# Reshaping an antibody interface with thioredoxin

Our target was bacterial thioredoxin: MASVTAVGDDSFEQEVLQSSTPVLIDFWAPWCGPCRAIAPVVQEIAQDYAGKLKVLKMNVDDNPRTPSRYGVRGIPNLIIFHGGQVKEQIVGAVPKAQLVKAIDQVVNGNA

We started from this antibody Fv, numbered sequentially along each chain: VH: QVQLVQSGAEVKKPGASVKVSCKAFGYTFTDYSIHWVRQAPGQGLEWVGWISPFEGETNYAQKFQGRVTMTRDTSISTAYMELSRLRSDDTAVYYCARRRGPFNQGFIWGQGTMVTVSS VL: DIQMTQSPSSVSASVGDRVTIACRASESIDDFLNWYQQRPGKAPQLLIYAASNLASGVPSRFSGSGSGTDFTLTINSLQPEDFATYYCQQLYKRPLTFGGGTKLEIK

Structure prediction before any mutation:
């Protein structure tokens, strides 16, 4: 079953930028209450989009390089990559429906 | 106030193991990774590795891979570093350290634990 | 691994002097560089984070500059309490690595 797996600064290029499928990255840290609140929703999305979307998480305290590169200055912050490019970015904890809308625009969308 | 308090000095013989503790105060222990850094007498600082208390994930410097184990007990807010098959060149002060804040703000350090390895 | 080279390894200076300590990384580390002060028998203490930001409680006579591979710690108008060892540290890539240290001694 699909799950949310960790990615770090050293694996980012291979796991995200070189991915053939769209990638959702959940930027988080343990001290972030809202990050923990949306984690179950992000896990549901990983299961719902298995085979269509790679869902990863990155701890911003342990991996400071990637958040800095993409202007992540607060968390939760979710970024959708496709073809090595940022396609969508969601700042803050939002309802599942809003995440799904953003994901669908990338996965289905520019059809 | 954030504080890391380490266990006391240890004297060990070559071939033994040592386990150093680092108890966290003044914050939620699982919120930040704990790093371990050592300093041989009169020498510079050397990173040993880190542990995430939240999930228990570890990362060790290649030099220590196979000899170091980092664990934690979240019920008592304590991280541990165990170094096995000690040699005389493992004599050092061992520090635990926590991230000072988010997004690359340096570290807060424990007081250090002297480990002496001598026959 | 990213090698951090500090120079000089030691400096003799007098109270009131200006001292500059250099740190060079073997590859670009952007601004992911911290400076620490360590007194004998004590843990390191943060002075500068992200190359140029003064940590809370650190006197303004300390400053940091640089990015990429070349970094500098400057201490203006040395005080008696500044005689210690100084280390740079990169946080760009694991393993985290430190410079070899610069011992600042009273002349």
């Amino acid at each position: 079953m699909a799950s949310v797996t960790a990615v770090g600064d050293d694996s980012f290029e291979q796991e995200v930028l070189q991915s053939s499928t769209p990638v959702l990255i959940d930027f988080w840290a343990p001290w972030c209450g809202p990050c923990r609140a949306i984690a179950p929703v992000v896990q549901e999305i990983a299961q719902d989009y298995a085979g269509k979307l790679k869902v990863l998480k990155m701890n911003v305290d342990d991996n400071p390089r990637t958040p800095s590169r993409y202007g992540v200055r607060g968390i939760p912050n979710l970024i959708i990559f496709h073809g090595g490019q940022v396609k969508e970015q969601i700042v803050g904890a939002v309802p599942k429906a809003q995440l799904v809308k953003a994901i669908d625009q990338v996965v289905n969308g520019n059809a | 106030q954030v504080q890391l308090v380490q266990s006391g000095a240890e004297v060990k013989k070559p071939g033994a193991s040592v386990k150093v503790s680092c108890k966290a105060f003044g914050y939620t222990f699982t919120d930040y990774s704990i790093h371990w850094v050592r300093q041989a007498p009169g020498q510079g600082l050397e990173w040993v590795g880190w542990i995430s208390p939240f999930e228990g994930e570890t990362n060790y410097a290649q030099k220590f891979q196979g000899r170091v184990t980092m664990t934690r007990d979240t019920s008592i807010s304590t991280a541990y570093m165990e170094l096995s098959r000690l040699r005389s060149d493992d004599t050092a002060v061992y520090y635990c350290a926590r991230r000072r804040g988010p997004f690359n703000q340096g570290f807060i350090w424990g007081q250090g634990t002297m480990v002496t390895v001598s026959s | 691994d990213i090698q951090m080279t500090q120079s000089p390894s030691s400096v003799s200076a007098s109270v009131g002097d200006r001292v500059t300590i250099a740190c060079r990384a073997s590859e670009s580390i952007d601004d992911f560089l911290n400076w620490y002060q360590q007194r004998p028998g004590k843990a390191p203490q943060l002075l500068i984070y992200a190359a140029s930001n003064l940590a809370s409680g650190v006197p303004s006579r300390f400053s940091g500059s640089g990015s990429g591979t070349d970094f500098t710690l400057t201490i203006n108008s040395l005080q008696p309490e500044d005689f210690a060892t100084y280390y740079c540290q990169q946080l760009y890539k694991r393993p985290l690595t430190f410079g070899g240290g610069t011992k600042l001694e009273i002349k």

All the structures and effects described here came from computation, with nothing measured by experiment.

## The heavy chain around target W31

In round 1, the heavy-chain change H:Y32->F was predicted to be harmless, but no improvement. The tyrosine had rested against target W31. Phenylalanine kept that contact and also reached target D61, suggesting that the ring could manage without its hydroxyl. Our starting sequence remained the working design.

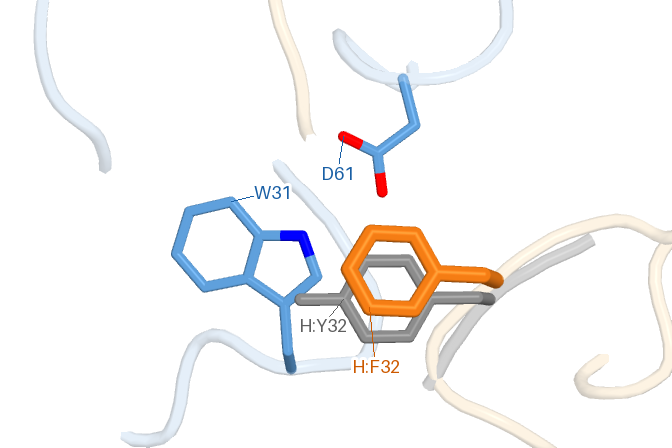
H:Y32->F, with the old side chain in gray, the new one in orange, and target W31 and D61 in blue. Each close-up shows one of several predicted models, with close polar atoms joined by dashes; only those that persist from model to model count as bonds in the text.

Round 2 paired H:Y32->K with H:G101->N and was predicted to be harmful. The lysine stayed against target W31 and formed a salt bridge with D61. However, H:N101 lost the glycine's faint touch on that aspartate, and H:F54 left target R36. A new salt bridge, then, was no guarantee of a better design.

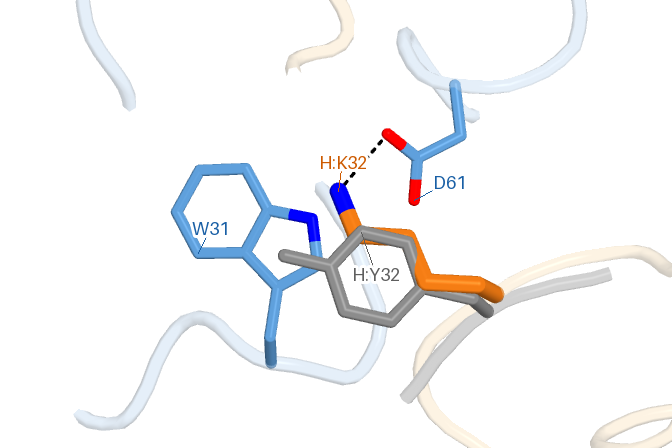
H:Y32->K beside target W31 and D61.

In round 3, H:S33->Y and H:P102->Y were together predicted to be very harmful. The serine had hydrogen-bonded to target D62, and the proline had lain against target W31. Two bulky rings may not have fitted where compact residues sat, but the variant had no reliable binding arrangement to inspect.

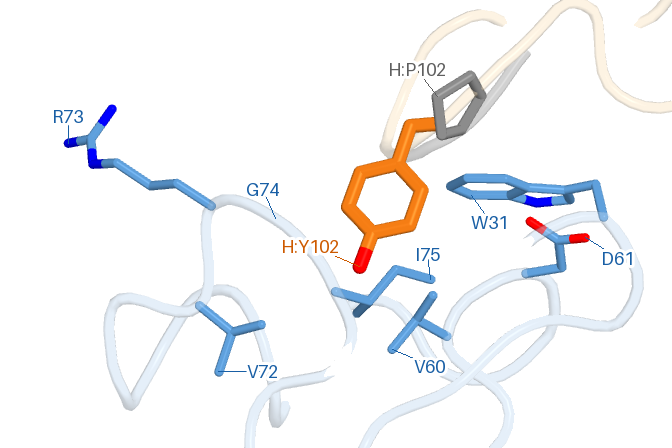
H:P102->Y among target W31, V60, D61 and V72 through I75.

## The loops facing target V60 through R73

Round 4 brought H:F103->I and, on the light chain, L:R94->N, a combination predicted to be severely harmful. The phenylalanine had packed against target V60 and R73, while the arginine had hydrogen-bonded to target N63 and the D62 backbone. The new complex could not be placed with confidence. Perhaps the shorter side chains lacked the necessary reach.

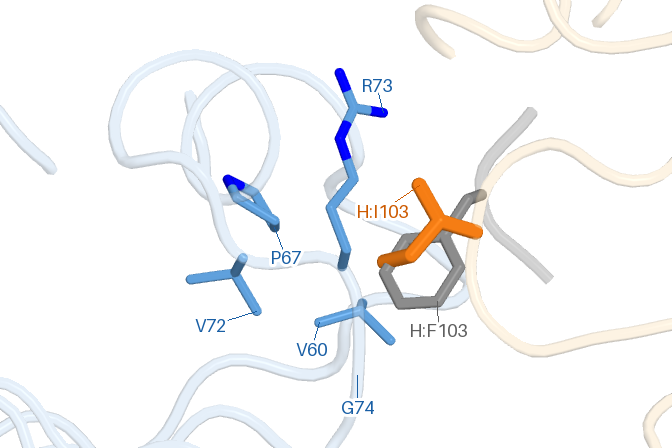
H:F103->I near target V60, V72, R73 and G74.

For H:F54->K with L:Y92->F, in round 5, the prediction was again very harmful. H:F54 had nestled against target W28, P30 and R36, where a lysine would offer less nonpolar surface and bring positive charge near an arginine. L:Y92 had met target R65 through packing and a backbone hydrogen bond. With no dependable model of the variant, neither change could be singled out.

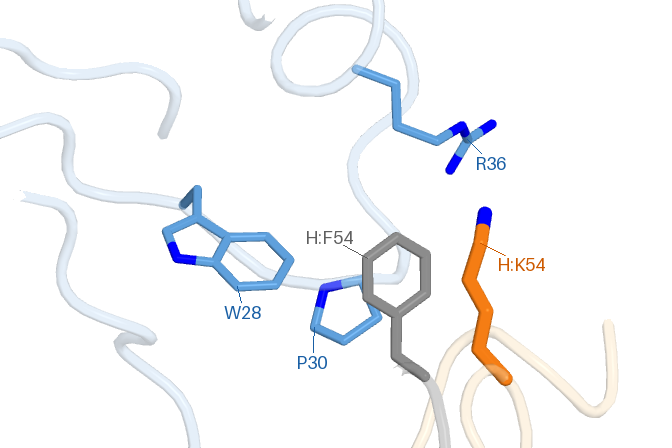
H:F54->K beside target W28, P30 and R36.

Round 6 combined H:F103->L with L:Y92->D and was predicted to be strongly harmful. It took one aromatic ring away from target V60 and R73, and another from target R65. An aspartate might seem a natural partner for that arginine, yet no trustworthy pose emerged, possibly because too much packing surface had gone.

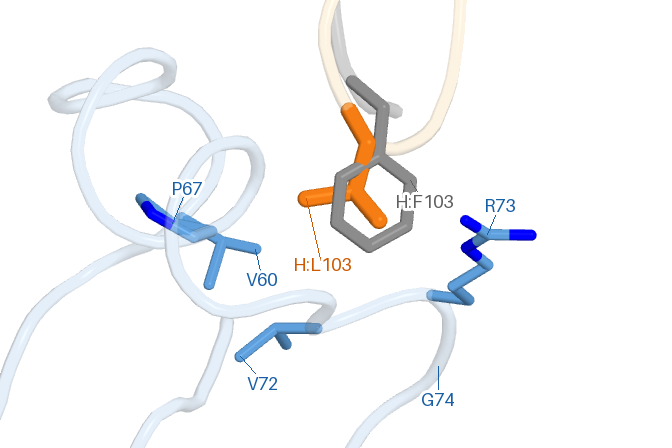
H:F103->L with target V60, P67 and V72 through G74.

## The heavy chain around target P30

Round 7 made one change, H:S52->Q, which was predicted to be helpful. The serine had made no steady contact, whereas the longer glutamine brushed target P30, N59 and D62. Its neutral amide plausibly filled a gap beside this partly polar patch. Although L:R94 lost its hydrogen bond to the target D62 backbone, this became the working design.

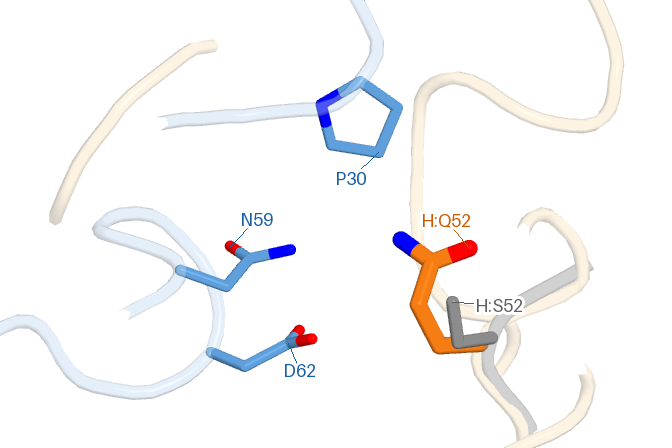
H:S52->Q near target P30, N59 and D62.

H:D31->M, in round 8, was predicted to be very harmful. Both side chains lay against target W31, and L:R94 even gained a salt bridge to target D10. The contacts did not explain so large a setback, and the aspartate stayed.

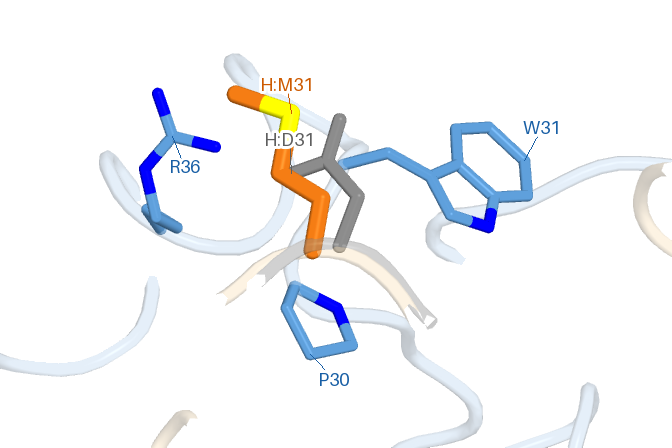
H:D31->M alongside target P30, W31 and R36.

Round 9 joined H:F54->Y to L:R94->K, and the pair was predicted to be helpful. Tyrosine preserved the ring's contacts with target W28, P30 and R36. Where the arginine had only grazed target D10 and N63, lysine restored the hydrogen bond to the D62 backbone. That bond may have contributed, but the changes came together, and both were carried forward.

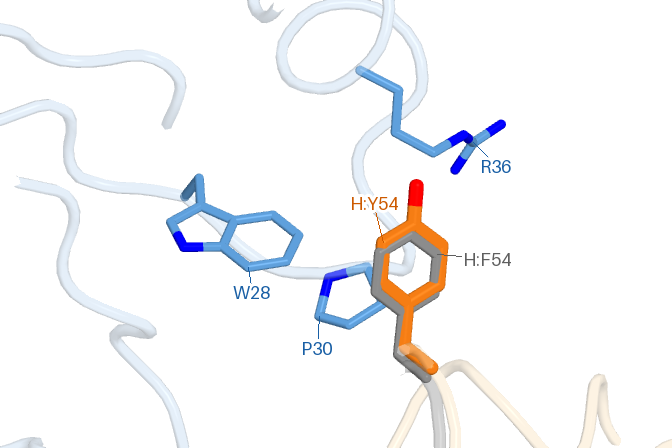
H:F54->Y against target W28, P30 and R36.

In round 10, the reversal H:Y54->F, together with L:D30->G, was predicted to be harmful. The ring kept the same three target neighbours, and neither residue at L:30 made steady contact, so the contacts offered no explanation. The missing hydroxyl or a more flexible light-chain loop could have mattered. Neither change was kept.

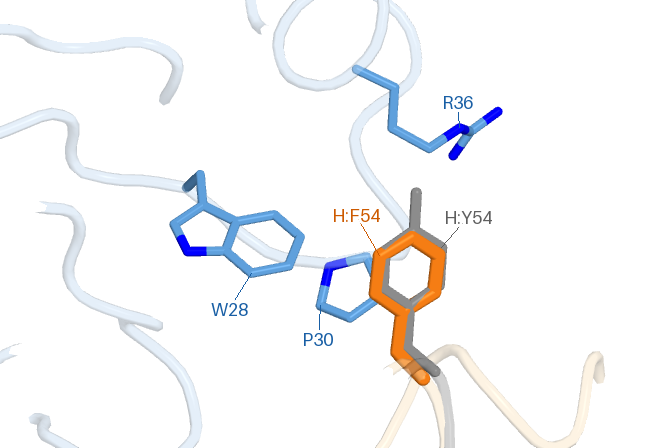
H:Y54->F with target W28, P30 and R36.

## The side chains surrounding target D62

Round 11, H:Y32->V with H:S33->A, was predicted to be highly harmful. Valine lost the contacts that tyrosine had by then made with target W31 and D61. Alanine, lacking a hydroxyl, merely brushed target D62 where serine had hydrogen-bonded. The backbone hydrogen bond between H:F103 and target D61 disappeared too, so the pair probably loosened the fit along this acidic loop.

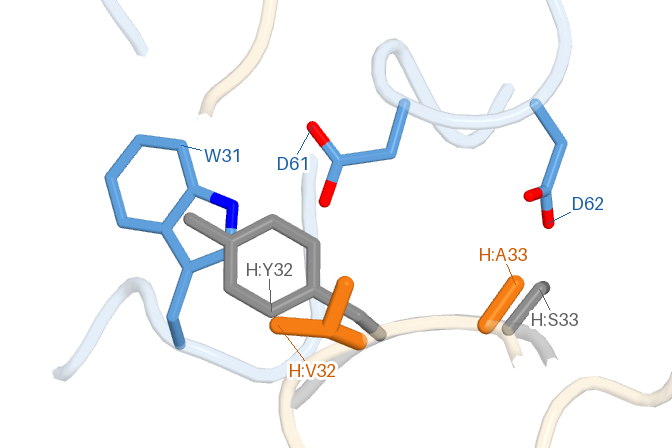
H:Y32->V and H:S33->A facing target W31, D61 and D62.

Next came H:W50->R with L:F32->D in round 12, also predicted to be very harmful. Arginine kept the tryptophan's contact with target D62 and added a salt bridge, but H:E57 now sat near that same negative charge. Meanwhile, L:D32 lost the ring's packing against target P64 and R65, and H:Y32 left target D61. Lost packing and repulsion may have outweighed the new attraction.

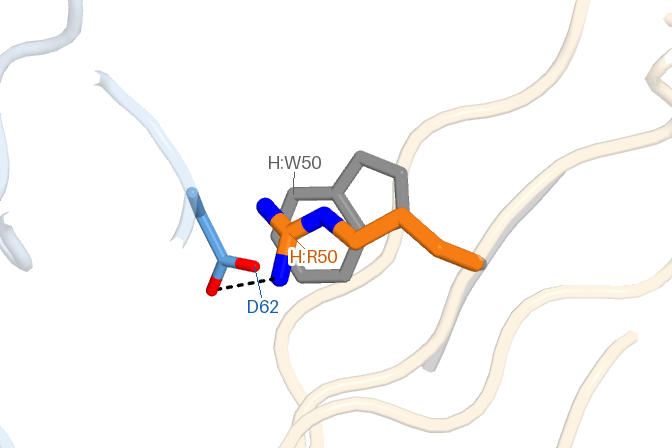
H:W50->R next to target D62.

In round 13, H:Q52->P and L:K93->R were jointly predicted to be harmful. Proline gave up the glutamine's light contacts, while arginine skimmed target D10, as lysine had, and also R65. Packing appeared elsewhere at target P30 and V72, but H:Y54 lost target R36. One possibility was that proline had constrained the loop carrying that tyrosine.

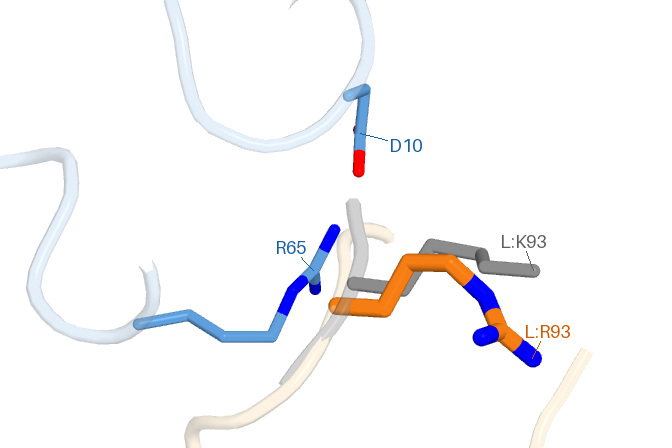
L:K93->R near target D10 and R65.

Round 14 coupled H:W50->E with H:Q52->T and was predicted to be severely harmful. It replaced a broad ring against target D62 with a like charge and shortened the side chain that had reached target P30, N59 and D62. Repulsion was a reasonable suspect, though the modelled complex was too uncertain to confirm it. The working design was still that of round 9.

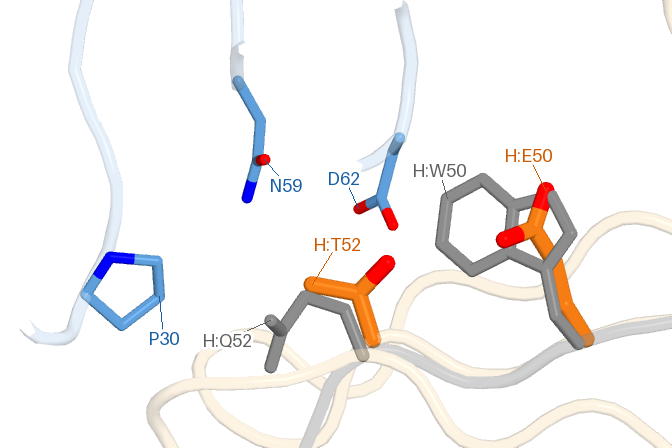
H:Q52->T and H:W50->E, laid onto the earlier design's pose, with target P30, N59 and D62.

## The flanks at target W31 and R65

In round 15, H:Y32->F with L:K93->Y was predicted to be helpful. H:F32 kept target W31 but let go of D61, against which H:R99 now packed. L:Y93 traded the lysine's faint touch on target D10 for packing against R65, whose long side chain and flat tip can suit an aromatic neighbour. L:F32 shifted from target R65 to S68, and L:D30 gained a hydrogen bond to that serine. Since H:Y32->F alone had been neutral, L:Y93 seemed the likelier contributor, although the background had changed since then. Both changes were kept.

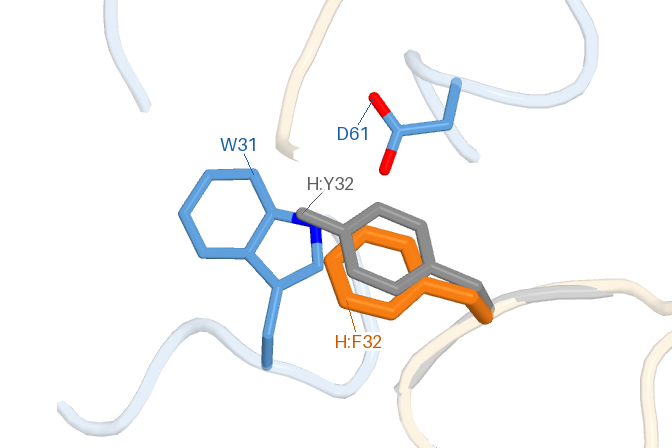
H:Y32->F beside target W31 and D61.

## The interface as a whole

The best design carried H:Y32->F, H:S52->Q, H:F54->Y, L:K93->Y and L:R94->K, and was predicted to be far better than the start: VH: QVQLVQSGAEVKKPGASVKVSCKAFGYTFTDFSIHWVRQAPGQGLEWVGWIQPYEGETNYAQKFQGRVTMTRDTSISTAYMELSRLRSDDTAVYYCARRRGPFNQGFIWGQGTMVTVSS VL: DIQMTQSPSSVSASVGDRVTIACRASESIDDFLNWYQQRPGKAPQLLIYAASNLASGVPSRFSGSGSGTDFTLTINSLQPEDFATYYCQQLYYKPLTFGGGTKLEIK

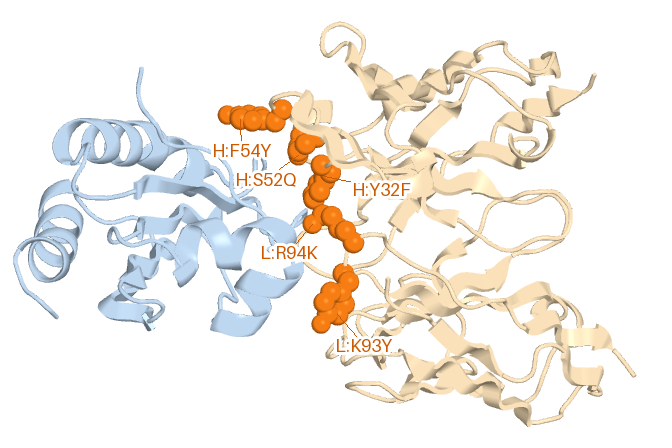
The final complex, with the target in pale blue, the binder in pale orange and side chains differing from the start as orange spheres.

So what did this target want? The predictions favored aromatic packing around a hydrogen-bonded centre. Rings at H:32, H:54 and H:103 covered target W28, P30, W31 and V60, while H:D31 and H:P102 also met W31. Rings at L:32, L:92 and L:93 lay along the target helix bearing P64, R65 and S68.

At target D61 through N63, the predictions favored a small hydroxyl at H:33, long hydrogen-bond donors at H:99 and L:94, tryptophan at H:50 and glutamine at H:52. Nearby, H:E55 paired with target K57, though neither it nor H:R99 was varied.

The predictions disfavored methionine at H:31, along with variants that swapped interface rings for charged or aliphatic side chains, or crowded the compact positions, and added salt bridges did not rescue them. Most of those changes came in pairs, so the overall pattern was better supported than any single assignment of blame.